# Fitting a nanobody to an acyl carrier protein

How can a binder cover oily side chains on a small protein without stranding the charged groups beside them? Burying hydrocarbon is favorable, but a charge that loses its water needs a new partner. A bacterial acyl carrier protein, whose surface mixes both kinds of group, poses that problem here.

The target sequence is: MTELRETVRQFILANFLQGEDPSNLTDDTELKESGILDSLSTLKLVSFLEETFKVEFEANDLDAGNLASLASIEKLVRSKQK

The starting nanobody is: QVQLQESGGGLVQAGGSLRLSCAASGRIPSSGIMGWFRQAPGKEREFVAAVLSNGRFAYNADSVKGRFTISRDNAKNTVSLQMNSLKPEDTAVYYCAAIPLYYTDSDEFDYWGQGTQVTVSS

Predicted complex (target, then binder):
């Protein structure tokens, strides 16, 4: 697991899954279907990603497919870092 | 630290419009979030809309998408909710809420207003 992906994983665990078993969040977890990401938690995640990785997202970046999993989020962030 | 005061609630006919306003006093972080929640009698509080403190991104709950518009005035430290095409099911107490960027403590939203009543008659 990359440092970027692990950083995002820890944010999700601490902010959206507080008190749950950390093993419940895997690289394959469907974040929207599981209820982890809804409208509000998506804004919190986007705010965290922009501040932490110094990137700026566009409206299309917030589509569910781009935020479907830890892997998708890493791909999205890396696409903005280039 | 941050105090929130809602205004603009009231009684309106179905199909009508209202504009809620929320004035924040104190410092809200530049990357924080402000938003609106609502609670009807006997129901759980539900998310309505939220916007980043810089005003760039906003989300609305599906139930209000296309009818409600959240906006932010950073100069006045206010957030507004324009509610159009109101339905009786929109009747609720509407709460303004704010969170800092960092999740440093247990609470997802640290600051809540007192609430303002919106009643939509058929």
């Amino acid at each position: 697991m990359t440092e970027l992906r692990e950083t995002v994983r820890q944010f999700i665990l601490a902010n959206f899954l507080q008190g749950e078993d950390p093993s419940n969040l895997t690289d394959d977890t469907e974040l929207k279907e599981s209820g982890i990401l809804d409208s509000l938690s998506t804004l919190k995640l986007v705010s965290f990603l922009e501040e932490t990785f110094k990137v700026e997202f566009e409206a299309n970046d917030l589509d569910a497919g781009n935020l479907a999993s830890l892997a998708s989020i890493e791909k999205l962030v890396r696409s903005k870092q280039k | 630290q941050v105090q929130l005061q809602e205004s603009g609630g009231g009684l309106v006919q179905a199909g009508g419009s209202l504009r809620l306003s929320c004035a924040a006093s104190g410092r809200i972080p530049s990357s924080g979030i402000m938003g609106w929640f609502r609670q009807a009698p006997g129901k759980e509080r539900e998310f309505v809309a939220a916007v980043l403190s810089n005003g760039r991104f906003a989300y609305n709950a599906d139930s209000v998408k296309g009818r409600f518009t959240i906006s932010r005035d950073n100069a006045k430290n206010t957030v507004s909710l324009q509610m159009n095409s109101l339905k009786p099911e929109d009747t609720a107490v509407y709460y303004c809420a704010a969170i800092p960027l960092y999740y440093t403590d247990s609470d997802e939203f640290d600051y809540w207003g007192q609430g303002t009543q919106v009643t939509v008659s058929s």

Both chains are numbered sequentially, so nanobody positions follow no antibody numbering scheme. Every verdict on binding comes from computed structures, and neither structures nor outcomes are measured. Each design makes substitutions in the template, the best nanobody so far. The first template has no reliably predicted placement on the target, so its residues have no assignable contacts.

## Design 1

What follows from changing the nanobody's serine 31 to threonine in CDR1 and tyrosine 59 to tryptophan in CDR2?

The pair is predicted to leave binding about the same. Both side chains grow, but the placement stays uncertain and the template stands.

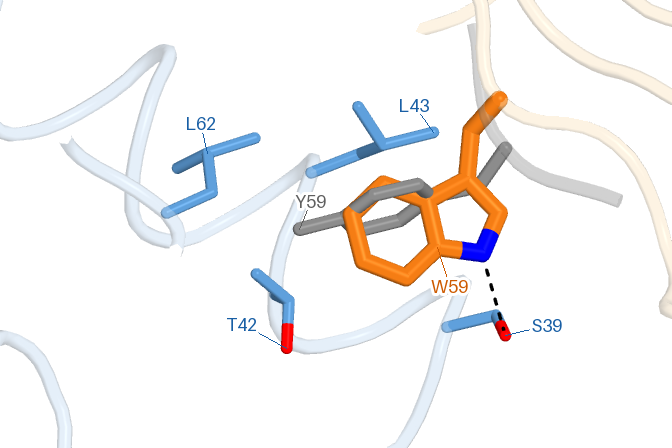
Tyrosine 59 to tryptophan is shown with target Ser39, Thr42, Leu43 and Leu62, with the old side chain gray, the new one orange and target residues blue, as in all close-ups. Each close-up shows one of several predicted models, with close polar atoms joined by dashes; the text goes by what most predictions agree on, which may be fewer bonds.

## Design 2

How does the nanobody fare with isoleucine 33 to aspartate in CDR1 and arginine 56 to histidine in CDR2?

These substitutions are expected to reduce affinity and are dropped. One replaces hydrocarbon with an acid and the other largely removes a positive charge, but without a dependable placement the loss cannot be traced.

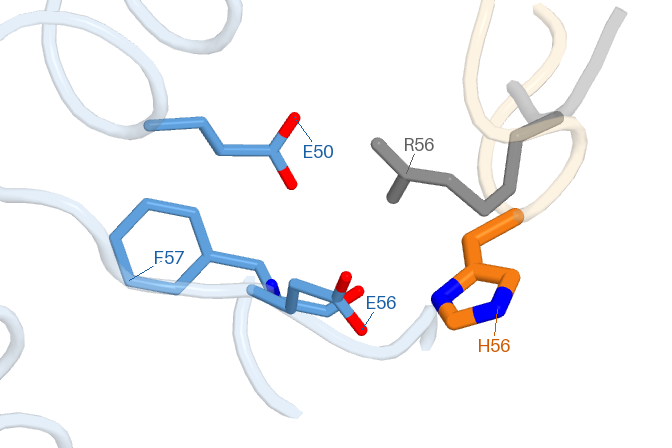
Arginine 56 to histidine is shown with target Glu50, Glu56 and Phe57.

## Design 3

What about serine 31 to aspartate in CDR1, together with isoleucine 99 to leucine in CDR3?

Predicted affinity hardly moves. The added charge and shifted branch leave the complex unresolved, and neither is kept.

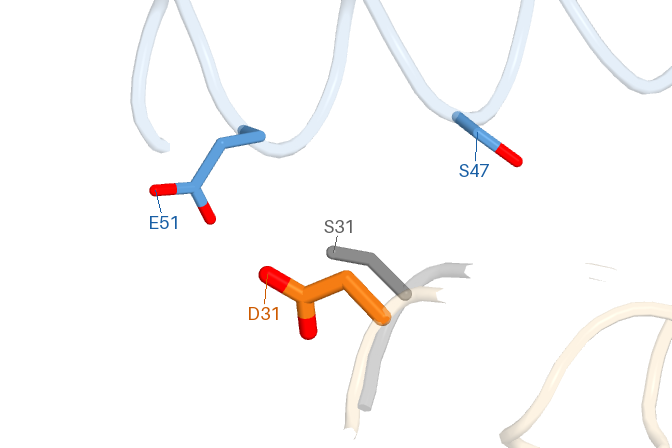
Serine 31 to aspartate is shown with target Ser47 and Glu51.

## Design 4

Suppose tyrosine 59 goes to histidine in CDR2 and leucine 101 to methionine in CDR3. What happens?

No real change in binding is predicted. A smaller ring and a more flexible chain still give no trustworthy placement, so the template remains.

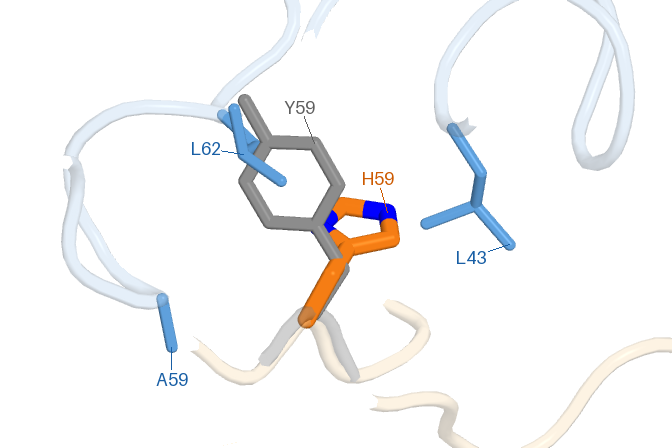
Tyrosine 59 to histidine is shown with target Leu43, Ala59 and Leu62, the old binder laid onto the new pose.

## Design 5

What is the effect of arginine 56 to asparagine in CDR2 and glutamate 108 to glutamine in CDR3?

The complex is predicted to be about as stable as before. Removing these opposite charges leaves the binding mode in doubt, and the design is set aside.

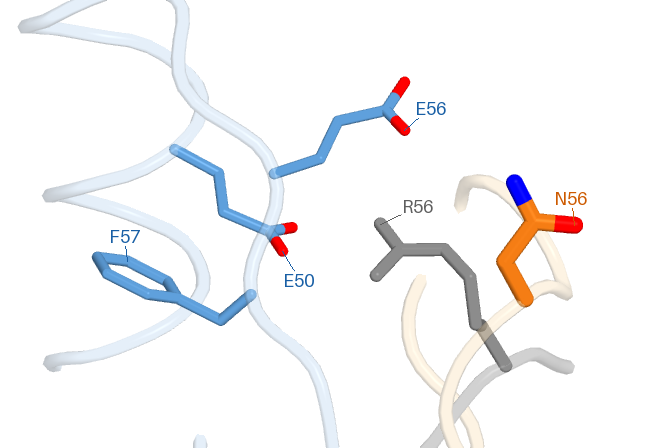
Arginine 56 to asparagine is shown with target Glu50, Glu56 and Phe57.

## Design 6

How do isoleucine 33 to phenylalanine in CDR1 and phenylalanine 57 to alanine in CDR2 compare with the template?

Affinity is expected to stay similar, so neither is retained. Contacts do emerge: Phe33 lies against target Leu40, Leu43 and Lys44, while Ala57 grazes the target's Phe57. Alanine may offer too little surface to contribute much.

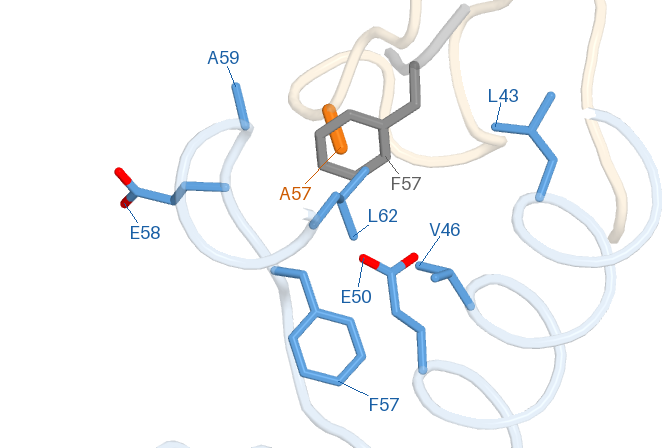
The nanobody's phenylalanine 57 to alanine is shown with target Leu43, Val46, Glu50, Phe57, Glu58, Ala59 and Leu62.

## Design 7

What comes of phenylalanine 57 to leucine and tyrosine 59 to isoleucine, both in the nanobody's CDR2?

The pair is predicted to strengthen binding and enters the template. Leu57 rests against target Glu58, Ala59 and Leu62, and Ile59 against target Ser39, Thr42 and Leu43. Branched aliphatic chains probably fit this largely nonpolar patch better than flat rings, though the credit cannot be divided between them.

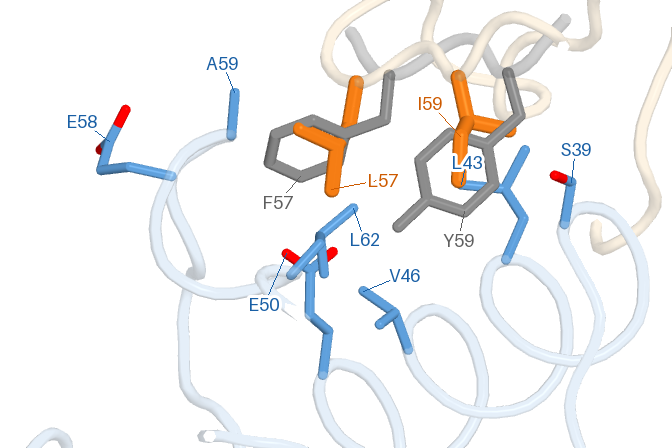
Phenylalanine 57 to leucine and tyrosine 59 to isoleucine are shown with target Ser39, Leu43, Val46, Glu50, Glu58, Ala59 and Leu62.

## Design 8

Nanobody Leu57 and Ile59 now cover the patch around target Leu43 and Leu62. What if leucine 57 goes to tyrosine and isoleucine 59 to tyrosine?

This is predicted to destabilize the complex and is discarded. The placement becomes uncertain again, consistent with two large rings fitting the patch poorly.

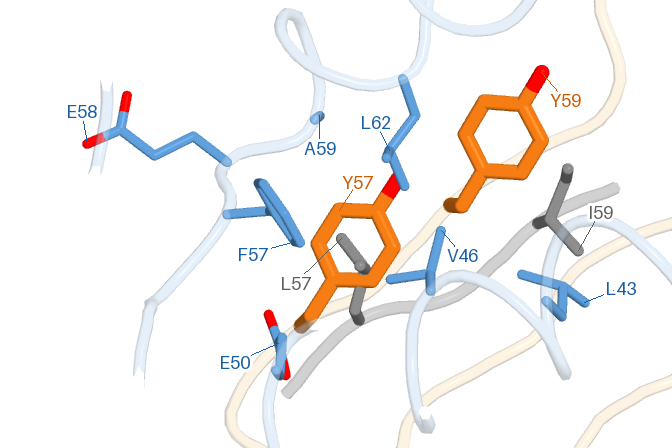
Leucine 57 to tyrosine and isoleucine 59 to tyrosine are shown with target Leu43, Val46, Glu50, Phe57, Glu58, Ala59 and Leu62.

## Design 9

In CDR2, Leu52 meets target Leu43 and Leu57 meets target Glu58, Ala59 and Leu62; in CDR3, Tyr102 meets target Phe11. What do leucine 52 to glycine, leucine 57 to valine and tyrosine 102 to phenylalanine do?

Predicted binding holds roughly level, and the template stays. Gly52 only brushes target Leu43 and Ser47, Val57 contacts target Leu43, Glu58 and Leu62, and Phe102 adds target Phe48. Nanobody Ile33 and Tyr103 reach target Ser47 and Asn15, respectively. Nanobody Arg56 switches its salt bridge from target Glu50 to Glu58 and loses its hydrogen bond to the target's Phe57 backbone. Gains and losses may cancel.

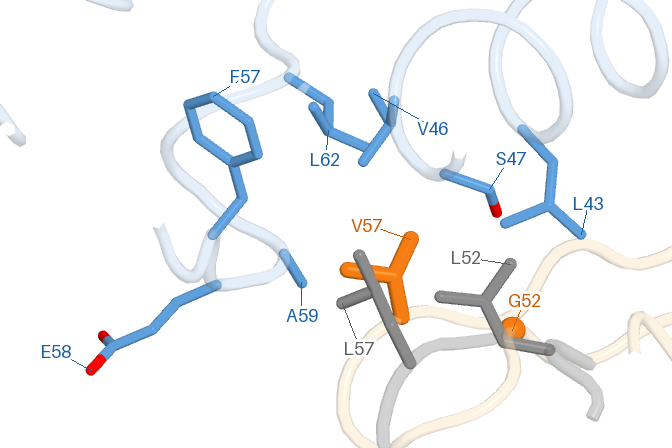
Leucine 57 to valine and leucine 52 to glycine are shown with target Leu43, Val46, Ser47, Phe57, Glu58, Ala59 and Leu62.

## Design 10

Ala50 in CDR2 lightly touches target Leu43, and Ile99 in CDR3 leans on target Leu40. How do alanine 50 to methionine and isoleucine 99 to glutamine fare?

Weaker binding is predicted, so both are dropped. No reliable placement survives. Methionine may crowd the interface, or glutamine's polar amide may be a poor partner for leucine.

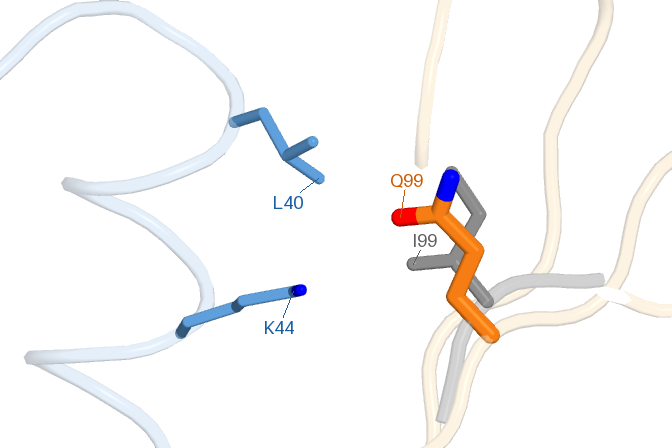
Isoleucine 99 to glutamine is shown with target Leu40 and Lys44.

## Design 11

Leu52 in CDR2 contacts target Leu43, and Leu101 in CDR3 contacts target Lys44. What results from leucine 52 to alanine and leucine 101 to alanine?

Together they are expected to enhance affinity, and both carry forward. Each alanine keeps its predecessor's partner, and nanobody Asn54 gains a hydrogen bond to target Glu50. Less bulk plausibly lets the loops settle closer to the helix.

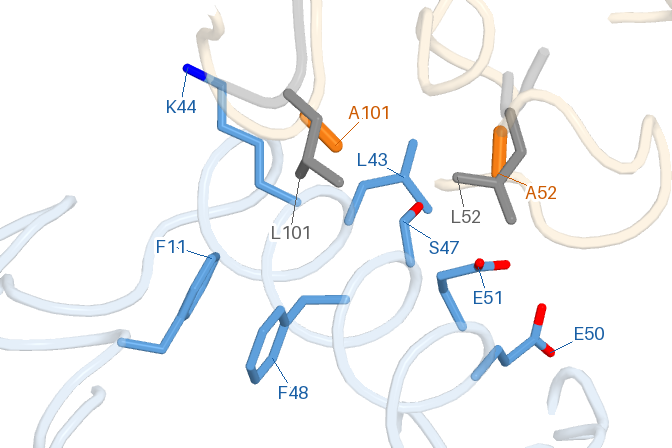
Leucine 101 to alanine and leucine 52 to alanine are shown with target Phe11, Leu43, Lys44, Ser47, Phe48, Glu50 and Glu51.

## Design 12

In CDR3, Pro100 skims target Lys44 and Ala101 sits against it. What follows from proline 100 to arginine and alanine 101 to asparagine?

The substitutions are predicted to weaken binding and are not kept. Neither new residue holds a steady target contact. Nanobody Arg56 gains target Glu56, but Leu57 loses target Glu58. Arginine may be repelled by the lysine, and losing proline may loosen the loop.

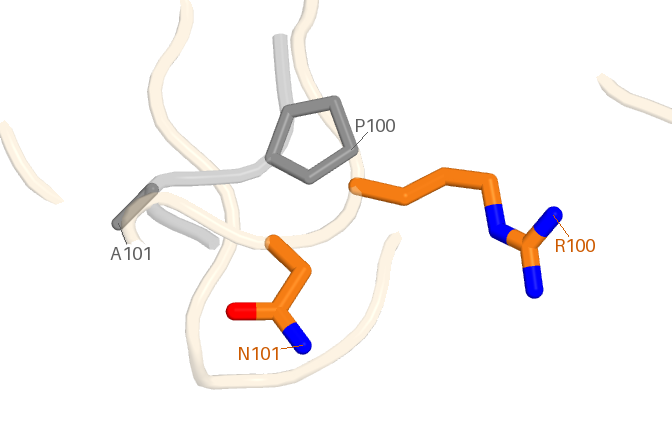
Alanine 101 to asparagine and proline 100 to arginine are shown with the old binder laid onto the new pose and no target residue close enough to draw.

## Design 13

In CDR2, Ala52 touches target Leu43, Leu57 touches target Phe57 and Glu58, and Ile59 touches target Ser39, Thr42, Leu43 and Leu62. What about alanine 52 to tyrosine, leucine 57 to tyrosine and isoleucine 59 to aspartate?

A large drop in affinity is expected, and the template stands. The nanobody has no dependable placement. Crowding by the rings and an acid facing leucines could each contribute.

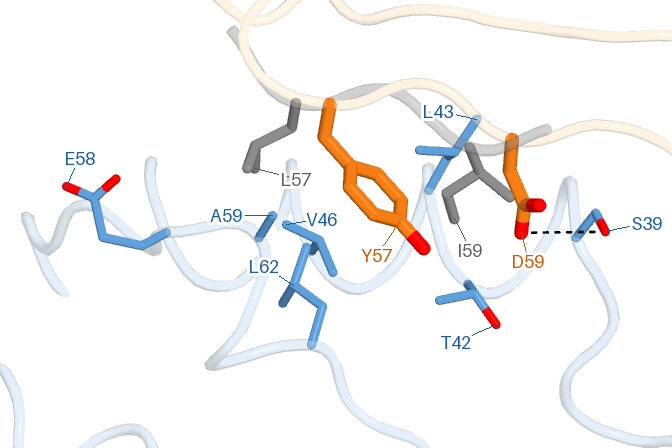
Leucine 57 to tyrosine and isoleucine 59 to aspartate are shown with target Ser39, Thr42, Leu43, Val46, Glu58, Ala59 and Leu62.

## Design 14

In CDR2, Ser53 has no steady partner and Asn54 hydrogen-bonds to target Glu50; Tyr103 in CDR3 grazes target Lys44. What do serine 53 to alanine, asparagine 54 to serine and tyrosine 103 to proline bring?

The trio is predicted to stabilize the complex and joins the template. Ala53 and Ser54 make no steady contact, and Pro103 just reaches target Asn15. Nanobody Arg56 gains target Glu56, and Tyr102 gains target Glu51. The new residues' own contacts do not explain the gain, which may come from loop shape.

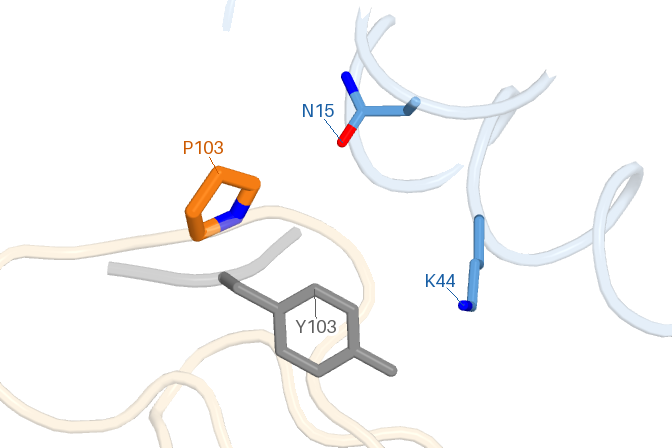
Tyrosine 103 to proline is shown with target Asn15 and Lys44.

## Design 15

Neither Gly55 in CDR2 nor Phe109 in CDR3 steadily touches the target. What is the effect of glycine 55 to glutamate and phenylalanine 109 to proline?

Affinity is expected to fall, so the pair is dropped. Neither replacement finds a partner, leaving the loss unexplained by contacts. The loop may need glycine's flexibility, or the target's nearby acids may repel glutamate.

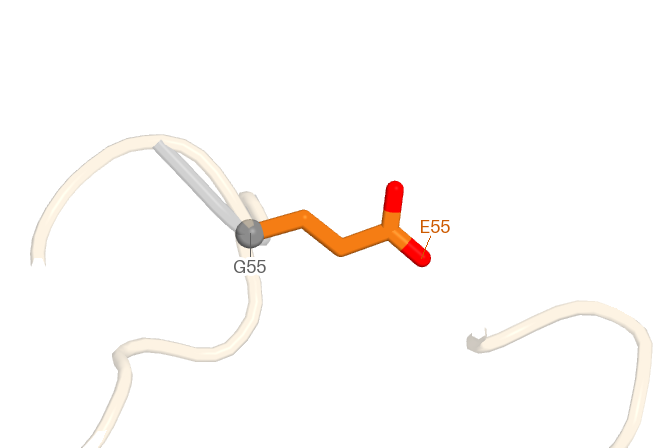
Glycine 55 to glutamate is shown with no target residue close enough to draw.

## Design 16

Val51 in CDR2 brushes target Leu43, while Phe109 has no steady partner. How does valine 51 to tyrosine fare alongside phenylalanine 109 to proline?

This pair is predicted to strengthen binding, and both are adopted. Tyr51 still only brushes Leu43, and Pro109 makes no steady contact. However, the nanobody's framework Phe37 and Phe47 now meet target Leu40 and Leu43, respectively, and its Ala53 backbone hydrogen-bonds to target Ser47, while Ile33 leaves target Leu40. The nanobody appears to reseat slightly. Since Design 15 also carries Pro109, the opposite outcomes point to the accompanying substitutions, though proline's own effect remains untested.

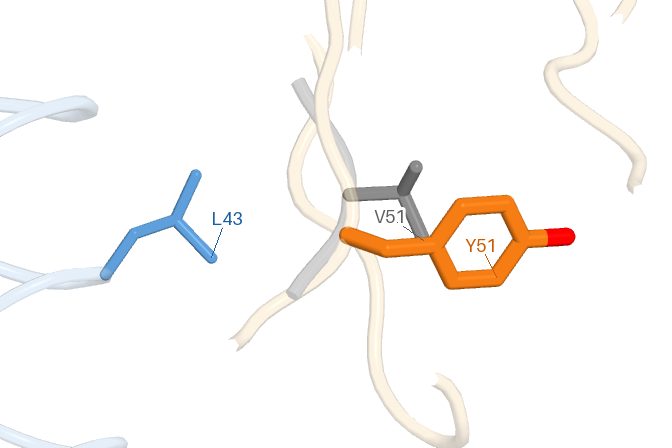
Valine 51 to tyrosine is shown with target Leu43.

## Design 17

In CDR2, Tyr51 grazes target Leu43. Arg56 forms salt bridges with target Glu50 and Glu58, lies against target Glu56 and hydrogen-bonds to the target's Phe57 backbone. What happens with tyrosine 51 to phenylalanine and arginine 56 to threonine?

The design is expected to reduce affinity and is discarded. Phe51 keeps the light contact, but Thr56 holds none of arginine's partners. A short, neutral chain cannot span these acids, the likelier cause, although the lost tyrosine hydroxyl may matter too.

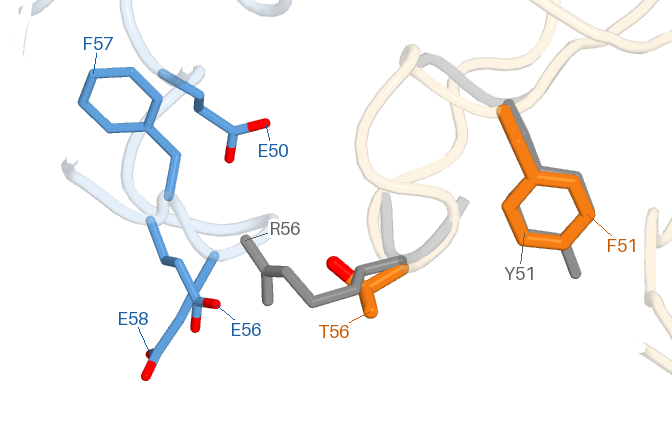
Arginine 56 to threonine and tyrosine 51 to phenylalanine are shown with target Glu50, Glu56, Phe57 and Glu58.

## Design 18

In CDR2, Leu57 covers target Phe57, Glu58, Ala59 and Leu62, and Ile59 covers target Ser39, Thr42, Leu43 and Leu62. What comes of leucine 57 to histidine and isoleucine 59 to aspartate?

The complex is predicted to be destabilized, and the template is unchanged. His57 hydrogen-bonds to target Glu50 and the Phe57 backbone, while Asp59 and the nanobody's Asn60 backbone bond to target Ser39. Yet position 57 loses target Ala59, position 59 loses target Thr42 and Leu62, and framework Phe47 loses target Leu43. The new hydrogen bonds probably cannot repay the lost packing and the cost of stripping water from polar groups.

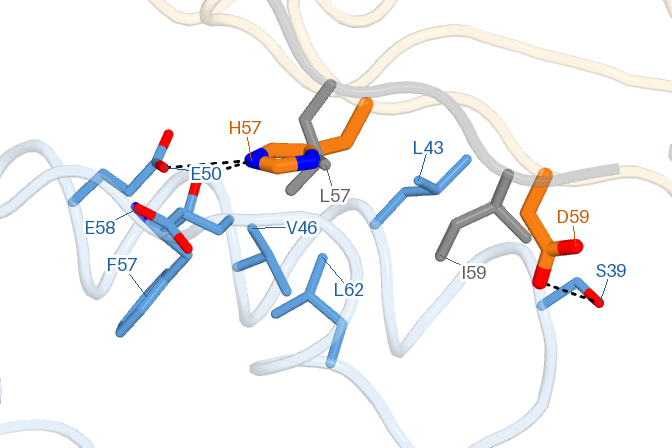
Leucine 57 to histidine and isoleucine 59 to aspartate are shown with target Ser39, Leu43, Val46, Glu50, Phe57, Glu58 and Leu62.

## What this target wants from a binder

The best nanobody is Design 16, which accumulates the substitutions of Designs 7, 11, 14 and 16. It is predicted to bind far more strongly than the start, with a confidently modelled interface.

Its sequence is: QVQLQESGGGLVQAGGSLRLSCAASGRIPSSGIMGWFRQAPGKEREFVAAYAASGRLAINADSVKGRFTISRDNAKNTVSLQMNSLKPEDTAVYYCAAIPAYPTDSDEPDYWGQGTQVTVSS

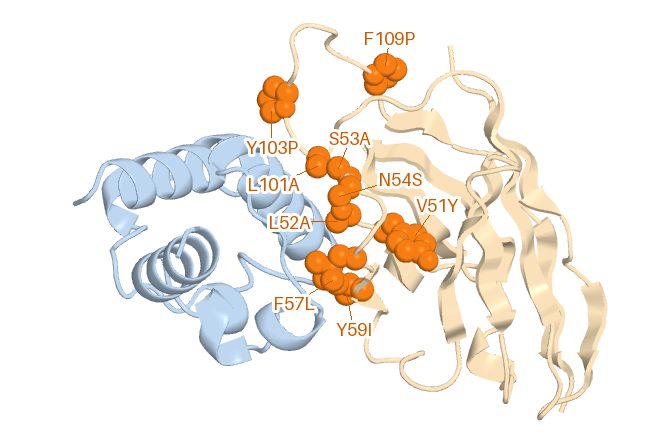
The whole final complex is shown with the target pale blue, the binder pale orange and side chains that differ from the start as orange spheres.

The predictions favor branched aliphatic side chains at nanobody positions 57 and 59, covering the patch around target Leu43 and Leu62. Nanobody Ile33, Phe37 and Phe47 extend the nonpolar cover around target Leu40 and Leu43, and Tyr102 lays its ring against target Phe11, Ser47, Phe48 and Glu51. Small alanines at 52 and 101 suit the approach to target Leu43 and Lys44, and Tyr51 may help indirectly.

At the acidic edge, the predictions favor a long, positive side chain at 56, pairing with target Glu50 and Glu58. In the final model, nanobody Ser54 also hydrogen-bonds to target Glu50, and the Ala53 backbone to target Ser47.

They disfavor designs with large rings at both 57 and 59, aspartate at 59, or polar replacements at 99 to 101. Because substitutions come in groups, these preferences are inferences, but together they suggest fitting hydrocarbon snugly over the target's leucines and reserving charge for its acidic edge.